Mutations in a minibinder against a bacterial tetraphosphatase

The target was bis(5'-nucleosyl)-tetraphosphatase (asymmetrical) from a Myxococcales bacterium.

Target sequence: MLYERSCGVIPFRRREGVIEFLLLHSAMVRNPDAAWEFPKGSLEEGESEQDAALRELREEAHISAVNLLPDFRDQVHYGYRRAGREIDKTVVFFLGEVEGDGVLPAEAPTREHRPHPSEGIWYVWATERDAMRRLFHPGMRKLLGRATFFLHEHDRIARRRRRRRETR

Starting binder sequence: MNREIRRVLDEMQAIIRELKDANDEEFDELEEQLQDLADELEEMPGMTEQDRAEMVEIYSDYKKIKRRHRRRR

Predicted structure:
């Protein structure tokens, strides 16, 4: 049994009162309904978990303007095989609000228009419901549920605090 | 375990290993082969959760290898 650890960001933004999550799609996969995931990658030597997650978001999504929520750190665990060996992998996720309209260079693929794999990574900004449909791994769907719940509670508390100030 | 899914995953793993040391011409050819296998795999019924986890990790390995390859260019 080999052990691996990766770090990533669940990137989100607010648009007209709706929370949207960023999902990435490798151009390697022609099927537009498959292989959507959050940005993540391996820790490098000497890197903190948060630094690794932010670096991977920058490298994969070209996003540097992001604020990590300090009280959210969650994990997904799963096993897989590589070269005949069993791997036990943990992916640590932080939750990050993306500032501005940072965008990837490419749009989501369609079956009629499939760019060459060298054109990089495709993306979508998805509501929770849309993201639940696109994420295939049960652990990632559960993680999204926990992130969404956290965000709603975070927003409820913030609105309650503003209303108390305004009525005093 | 589906034997055809296992065969495709094994072929994809072999290509991942070859991609790590490929020159530019070999890289392009292997990349196309990997893409064809990925297309085949995505159409196959009966993938287990473990099969899908392996598939996702193959795509992750490819992204890392591709990033390194682009830096050398």
């Amino acid at each position: 049994m080999l052990y691996e650890r990766s770090c990533g960001v669940i990137p989100f933004r607010r648009r007209e009162g709706v929370i949207e999550f960023l999902l990435l799609h490798s151009a390697m996969v022609r099927n537009p309904d498959a292989a959507w995931e959050f940005p993540k990658g391996s820790l490098e030597e000497g890197e903190s978990e948060q630094d690794a997650a932010l670096r991977e978001l920058r490298e994969e999504a070209h996003i540097s303007a992001v604020n990590l929520l300090p009280d959210f750190r969650d994990q997904v665990h799963y096993g897989y095989r590589r070269a005949g060996r069993e791997i036990d992998k943990t992916v640590v996720f932080f939750l990050g609000e993306v500032e501005g309209d940072g965008v990837l260079p490419a749009e989501a693929p369609t079956r009629e228009h499939r760019p060459h794999p060298s054109e990089g990574i495709w993306y979508v900004w998805a509501t929770e419901r849309d993201a639940m449909r696109r994420l295939f791994h049960p652990g990632m769907r559960k993680l999204l549920g926990r992130a969404t719940f956290f965000l709603h509670e975070h927003d409820r508390i913030a609105r309650r605090r503003r209303r108390r100030r305004e009525t005093r | 375990m589906n034997r055809e899914i296992r065969r495709v995953l094994d072929e994809m793993q072999a290509i991942i290993r070859e991609l790590k040391d490929a020159n530019d011409e070999e890289f392009d050819e292997l990349e196309e082969q990997l893409q064809d296998l990925a297309d085949e795999l995505e159409e196959m019924p009966g993938m287990t959760e473990q099969d899908r986890a392996e598939m996702v990790e193959i795509y992750s390995d490819y992204k890392k290898i591709k990033r390194r390859h682009r830096r050398r260019r």

All the structures and binding effects described here were computed, and none was measured.

The first mutant changed binder Ser60 to Arg, in the third helix, where the serine had only grazed target Lys40. Predicted affinity was compromised, and the starting design remained the current lead. The arginine formed salt bridges with target Glu37 and Glu60 and a hydrogen bond to the backbone of Lys40, but it also brought its positive charge close to that lysine's. The binder's second helix lost packing on target Ala34 and Pro117. Repulsion and lost packing may have outweighed the new bonds.

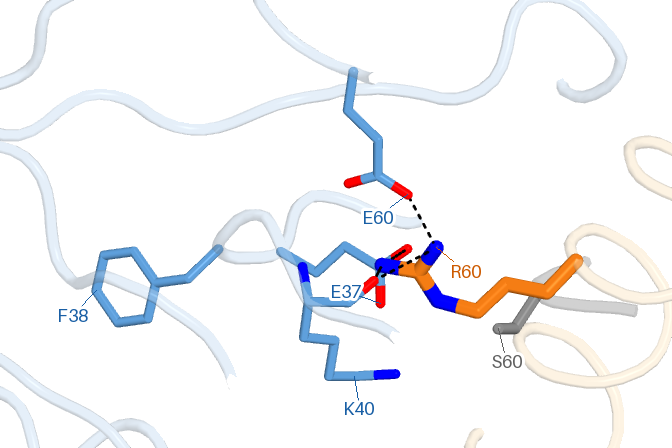
Binder Ser60 to Arg near target Glu37, Lys40 and Glu60, with the old side chain gray, the new one orange and the target's residues blue. Each close-up shows one of several predicted models, with close polar atoms joined by dashes; the description keeps to bonds found in a majority of the models.

Binder Glu49, in the third helix, packed on target Pro138. In the Glu49 to Trp mutant, the binder's predicted hold on the target was about unchanged, and the mutation was not kept. The large ring reached target His137 as well as Pro138. However, the binder shifted, and its second helix lost packing on target Arg30 and Pro117, so the gain and the losses perhaps cancelled.

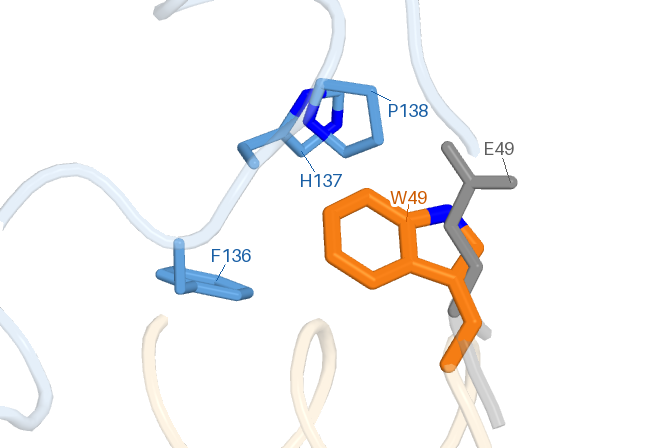
Binder Glu49 to Trp beside target Phe136, His137 and Pro138.

The next mutant combined Glu43 to Asp in the binder's second helix with Gln50 to Met and Val56 to Met in the third. Glu43 and Gln50 had no steady contact with the target, while Val56 packed on target Phe136. With these mutations, the modelled complex seemed more tightly bound, and it became the current lead. Asp43 also made no steady contact, but Met50 lay against the target strand at Gly79, Tyr80 and Arg81, and Met56 reached target Ala35 and Glu37 while keeping Phe136. Methionine is long, flexible and nonpolar, so it can mould itself to an uneven surface. The added packing plausibly explained the gain, although no single mutation could be credited.

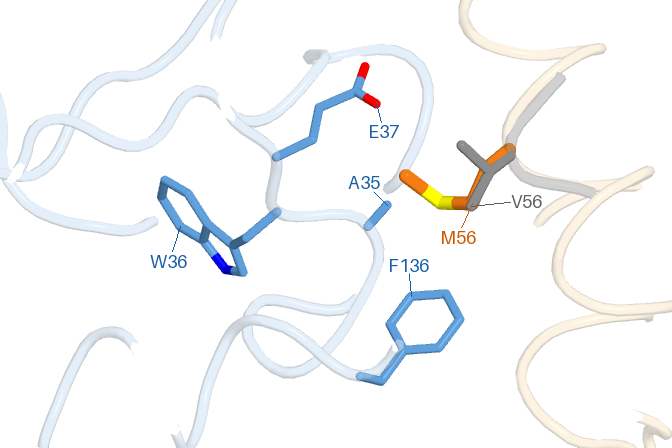
Binder Val56 to Met among target Ala35, Trp36, Glu37 and Phe136.

Binder Glu57, in the third helix, formed a hydrogen bond with target Tyr78 and a salt bridge with Lys89. It packed on target Tyr80 and Lys89, and lay near the like charge of Glu4. Predicted binding by the Glu57 to Ala mutant trailed that of the current lead, which stayed in place. Alanine kept only the packing on Tyr80. The two polar bonds were apparently worth more than any relief from removing a negative charge near Glu4.

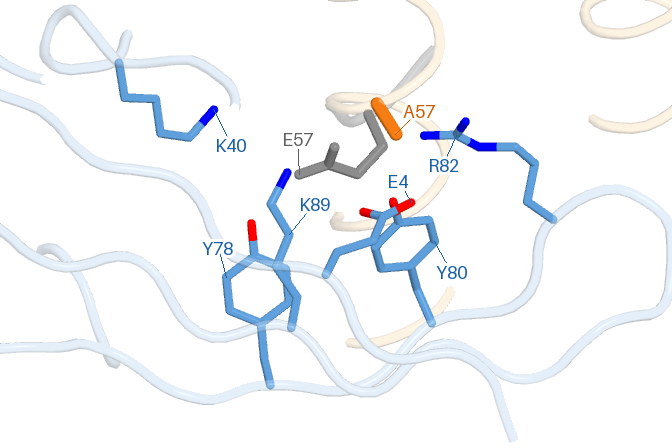
Binder Glu57 to Ala, with target Glu4, Tyr78, Tyr80 and Lys89.

Another mutant joined Glu31 to Tyr and Gln35 to Glu, both in the binder's second helix, with Glu57 to Asp. Glu31 had only brushed target Met28 and Pro117. Gln35 had packed on both and on target Arg30, to which it also hydrogen bonded, while Glu57 held Tyr78 and Lys89. Due to these mutations, the predicted interaction was severely undermined, and none was kept. Tyr31 packed on Met28 and bonded to the backbone of target Ala27, but Glu35 made only glancing contacts. The shorter Asp57 kept the Lys89 salt bridge, added one to target Arg82, and hydrogen bonded to Tyr80 in place of Tyr78. The loss of either the Gln35 contacts or the Tyr78 bond could have been costly, and this mutant could not separate them.

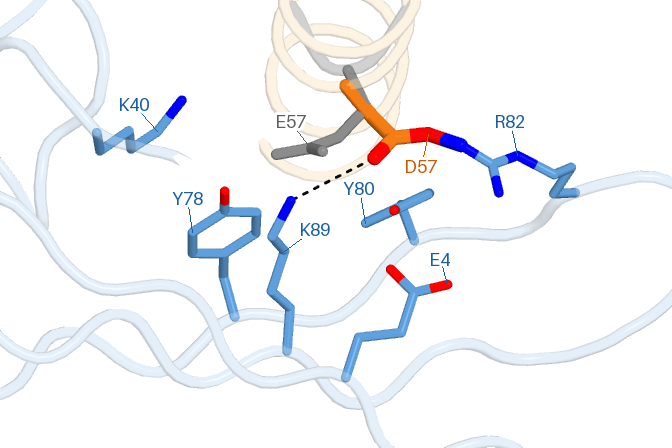
Binder Glu57 to Asp, with target Tyr78, Tyr80, Arg82 and Lys89.

Binder Glu57 to Met put a nonpolar side chain in place of the acid that bonded to target Tyr78 and Lys89. If this mutation was introduced, binding was predicted to weaken greatly, so the current lead stood. Met57 packed only on target Tyr80, and binder Met50 lost its contact with target Gly79. A nonpolar chain probably could not make up for the missing polar bonds, although the contacts did not fully explain why it fared worse than alanine.

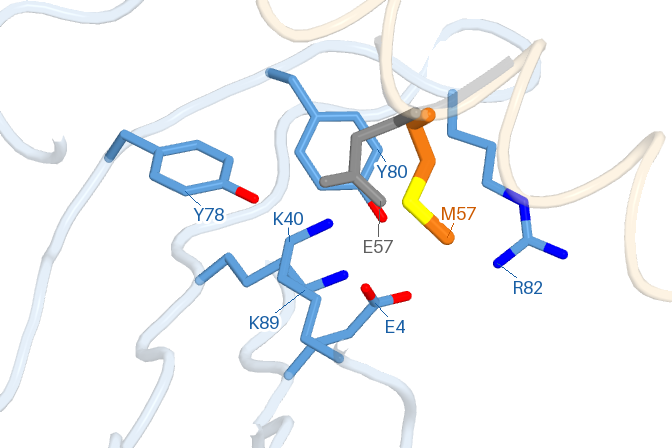
Binder Glu57 to Met, with target Tyr78, Tyr80 and Lys89.

Binder Glu57 to Arg reversed the charge of the residue that paired with target Lys89 and lay near target Glu4. Predicted affinity fell, and the mutation was set aside. Arginine made a salt bridge with Glu4 and a hydrogen bond to target Tyr80. It gave up the bonds to Tyr78 and Lys89, however, and packed against the like charge of target Arg82. Satisfying Glu4 seemed a poor exchange for the original partners.

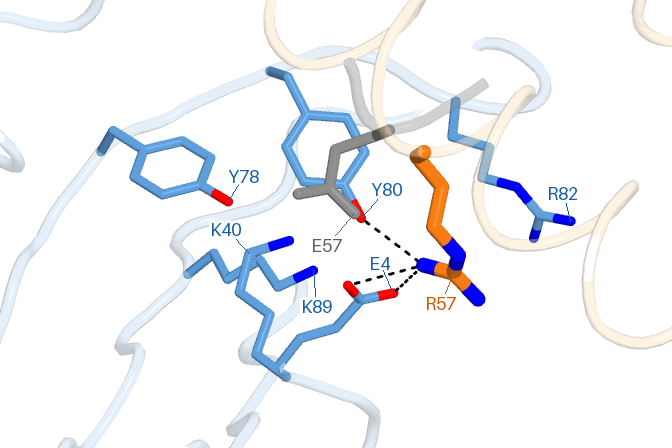
Binder Glu57 to Arg, with target Glu4, Tyr80, Arg82 and Lys89.

Glu49 to Val, Ala53 to Glu and Glu57 to Gln were then made together in the binder's third helix. Glu49 had packed on target Pro138 and Ala53 on Tyr78, while Glu57 bonded to Tyr78 and Lys89. In this mutant, the binder's computed hold on the target was weaker, and the current lead was retained. Val49 made no steady contact. Glu53 packed among target Tyr78, Tyr80, Phe136 and His137, with a hydrogen bond to the histidine. Gln57 hydrogen bonded to Lys89 but lacked the salt bridge and the Tyr78 bond. The blame could not be assigned to one mutation, but the result fitted a pattern: of the residues tried at position 57, only glutamate made both of those bonds.

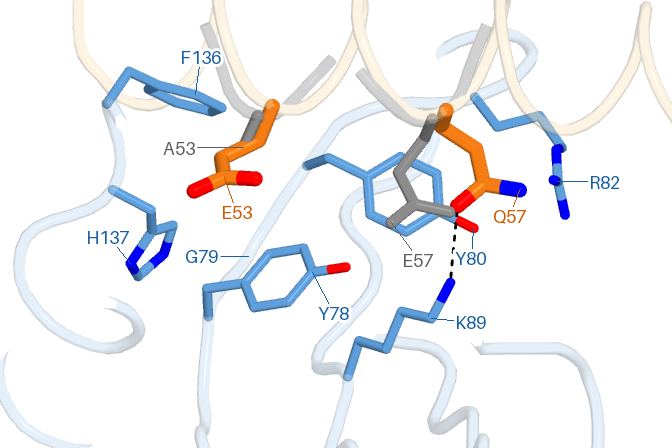
Binder Glu57 to Gln and Ala53 to Glu, with target Tyr78, Tyr80, Lys89, Phe136 and His137.

The next mutant carried Leu34 to Val and Asp39 to Glu in the binder's second helix, and Tyr62 to Phe in the third. Leu34 and Tyr62 both packed on target Met28, while Asp39 packed on target Arg30 and formed a salt bridge with it. With these mutations, the modelled complex seemed more loosely bound, and they were dropped. Val34 and Phe62 still touched Met28. Glu39 kept the salt bridge but no longer packed on Arg30, and binder Gln35 lost target Pro117. Each substitution was conservative, yet together they may have loosened the fit around the target loop bearing Met28 and Arg30.

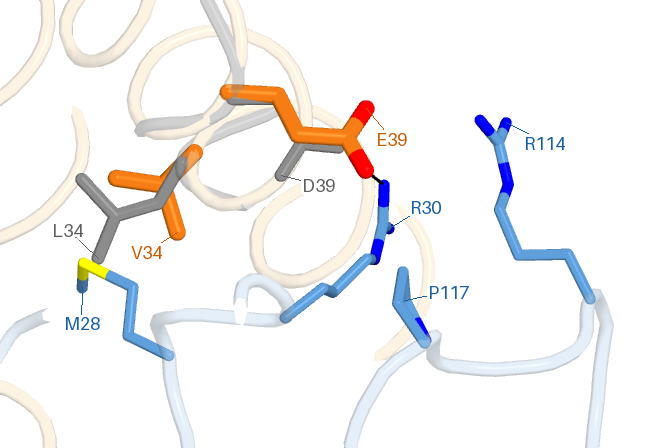
Binder Asp39 to Glu and Leu34 to Val, with target Met28, Arg30 and Pro117.

Binder Glu42, in the second helix, packed on target Val29 and Asn31. Predicted binding by the Glu42 to Leu mutant resembled that of the current lead, which was kept. Leucine packed on target Ala34 and Phe136 instead. Binder Met56 traded target Ala35 and Glu37 for Tyr78 and His137, while binder Glu57 gained a salt bridge and Lys63 lost one. The contacts appeared to be redistributed with little net benefit.

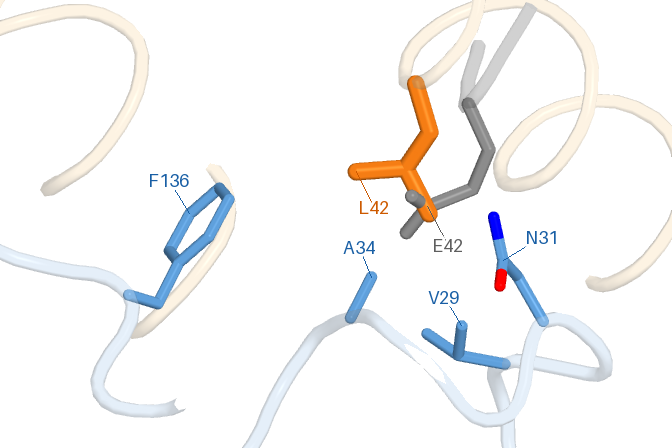
Binder Glu42 to Leu, with target Val29, Asn31, Ala34 and Phe136.

Binder Arg67, late in the third helix, formed salt bridges with Glu56, Glu59 and Glu60 on a target helix. Due to Arg67 to Ala, the predicted interaction was undermined, and the arginine stayed. Alanine made no steady contact, and no other residue took over. This acidic patch probably favored a positive partner from this end of the binder.

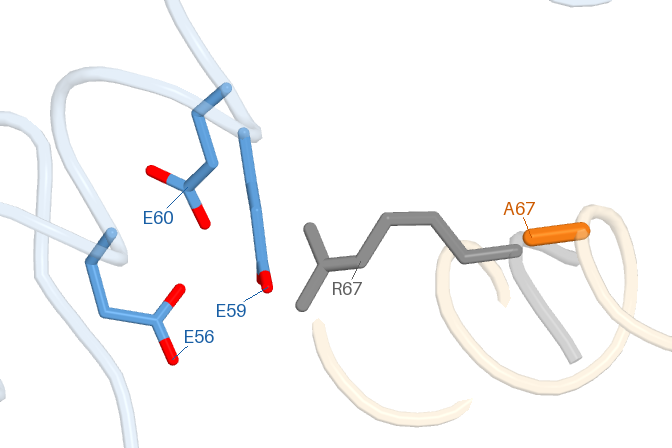
Binder Arg67 to Ala opposite target Glu56, Glu59 and Glu60.

Binder Glu42 to Asp shortened the side chain that packed on target Val29 and Asn31. If this mutation was introduced, binding was expected to stay about the same, and it was not adopted. Aspartate packed on Asn31 and hydrogen bonded to it, but lost Val29. Since glutamate, leucine and aspartate fared alike, the position seemed tolerant.

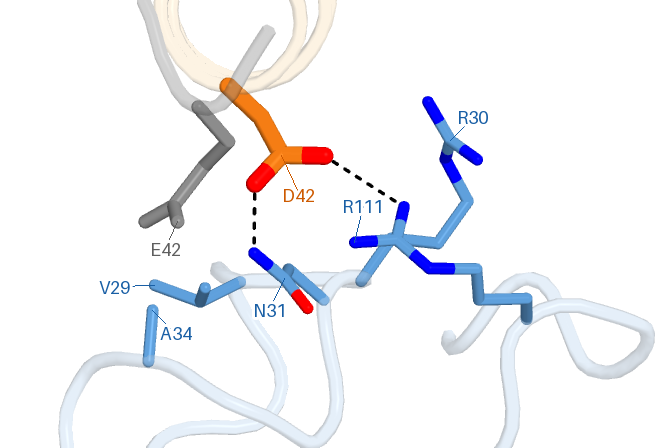
Binder Glu42 to Asp beside target Val29, Arg30 and Asn31.

Binder Glu54 to Thr replaced a third-helix residue that packed on target Arg81 and formed a salt bridge with it. Predicted affinity improved, and this mutant became the current lead. Threonine hydrogen bonded to the backbone of Arg81, and binder Arg67 gained packing on target Glu59. A short side chain bonding to a strand's backbone may fix the helix more precisely than a salt bridge between two long, mobile side chains. Binder Asp51 also paired with Arg81 in this model, so the arginine still had an acidic partner.

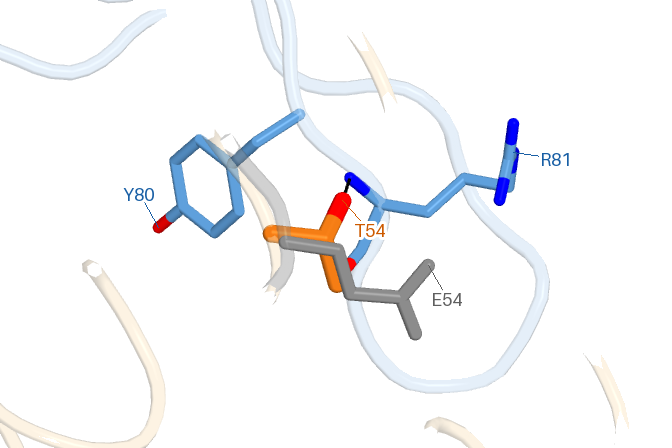
Binder Glu54 to Thr beside target Tyr80 and Arg81.

Binder Asp61, in the third helix, formed a salt bridge with target Arg82. In the Asp61 to Glu mutant, the binder's predicted hold on the target was essentially unchanged, and the aspartate was kept. Glutamate made no steady contact, while binder Ser60 gained hydrogen bonds to target Glu37 and Lys40. Either these made up for the salt bridge, or it had contributed little.

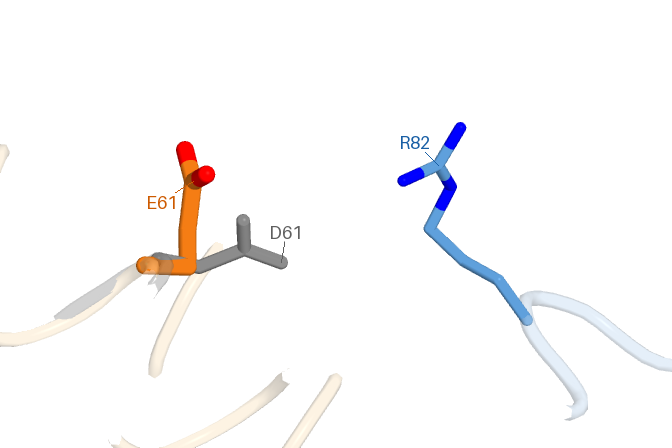
Binder Asp61 to Glu near target Arg82.

Binder Arg67 to His altered a residue that by now packed on target Glu59 and formed salt bridges with it and Glu56. With this mutation, the modelled complex seemed just as tightly bound, and the current lead stood. Histidine only skimmed Glu59, but binder Lys64 formed a new salt bridge with Glu56. That replacement, absent from the alanine mutant, may explain why losing the arginine was tolerated here.

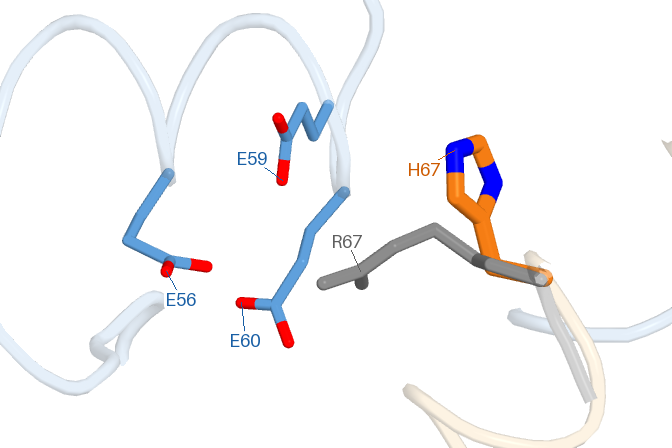
Binder Arg67 to His opposite target Glu56, Glu59 and Glu60.

The best design overall carried Glu43 to Asp, Gln50 to Met, Glu54 to Thr and Val56 to Met. Its predicted binding was far better than that of the starting design, and its interface was modelled with confidence.

Final binder sequence: MNREIRRVLDEMQAIIRELKDANDEEFDELEEQLQDLADELEDMPGMTEMDRATMMEIYSDYKKIKRRHRRRR

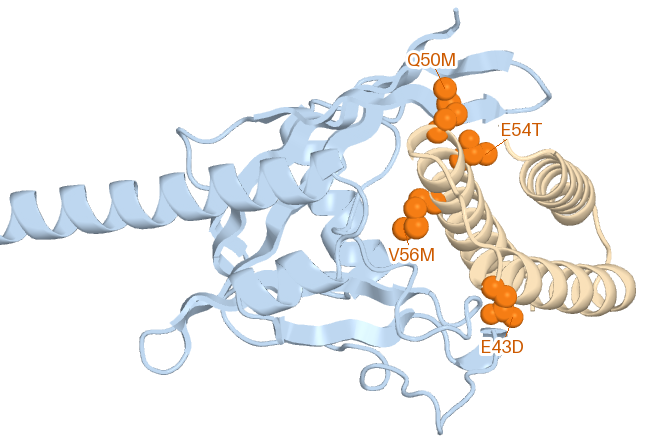
The whole final complex, with the target pale blue, the binder pale orange and the side chains that differ from the start as orange spheres.

The predictions favored a binder whose third helix carried glutamate at position 57, bonded to target Tyr78 and Lys89, and threonine at 54, bonded to the backbone of target Arg81. They favored methionines at binder positions 50 and 56, tested only together and with Asp43, packing on the target's Gly79 to Arg81 strand and around Phe136. The target's acidic patch at Glu56, Glu59 and Glu60 appeared to want a positive side chain, supplied by binder Arg67 or perhaps Lys64. Evidence from combined mutations supported keeping binder Leu34, Gln35, Asp39 and Tyr62 around target Met28 and Arg30, while binder positions 42, 49 and 61 tolerated the single mutations tried. The changes to avoid were replacing binder Glu57, placing arginine at position 60 beside target Lys40, removing the charge at 67 with nothing to take its place, and adding contacts at the expense of the second helix's packing.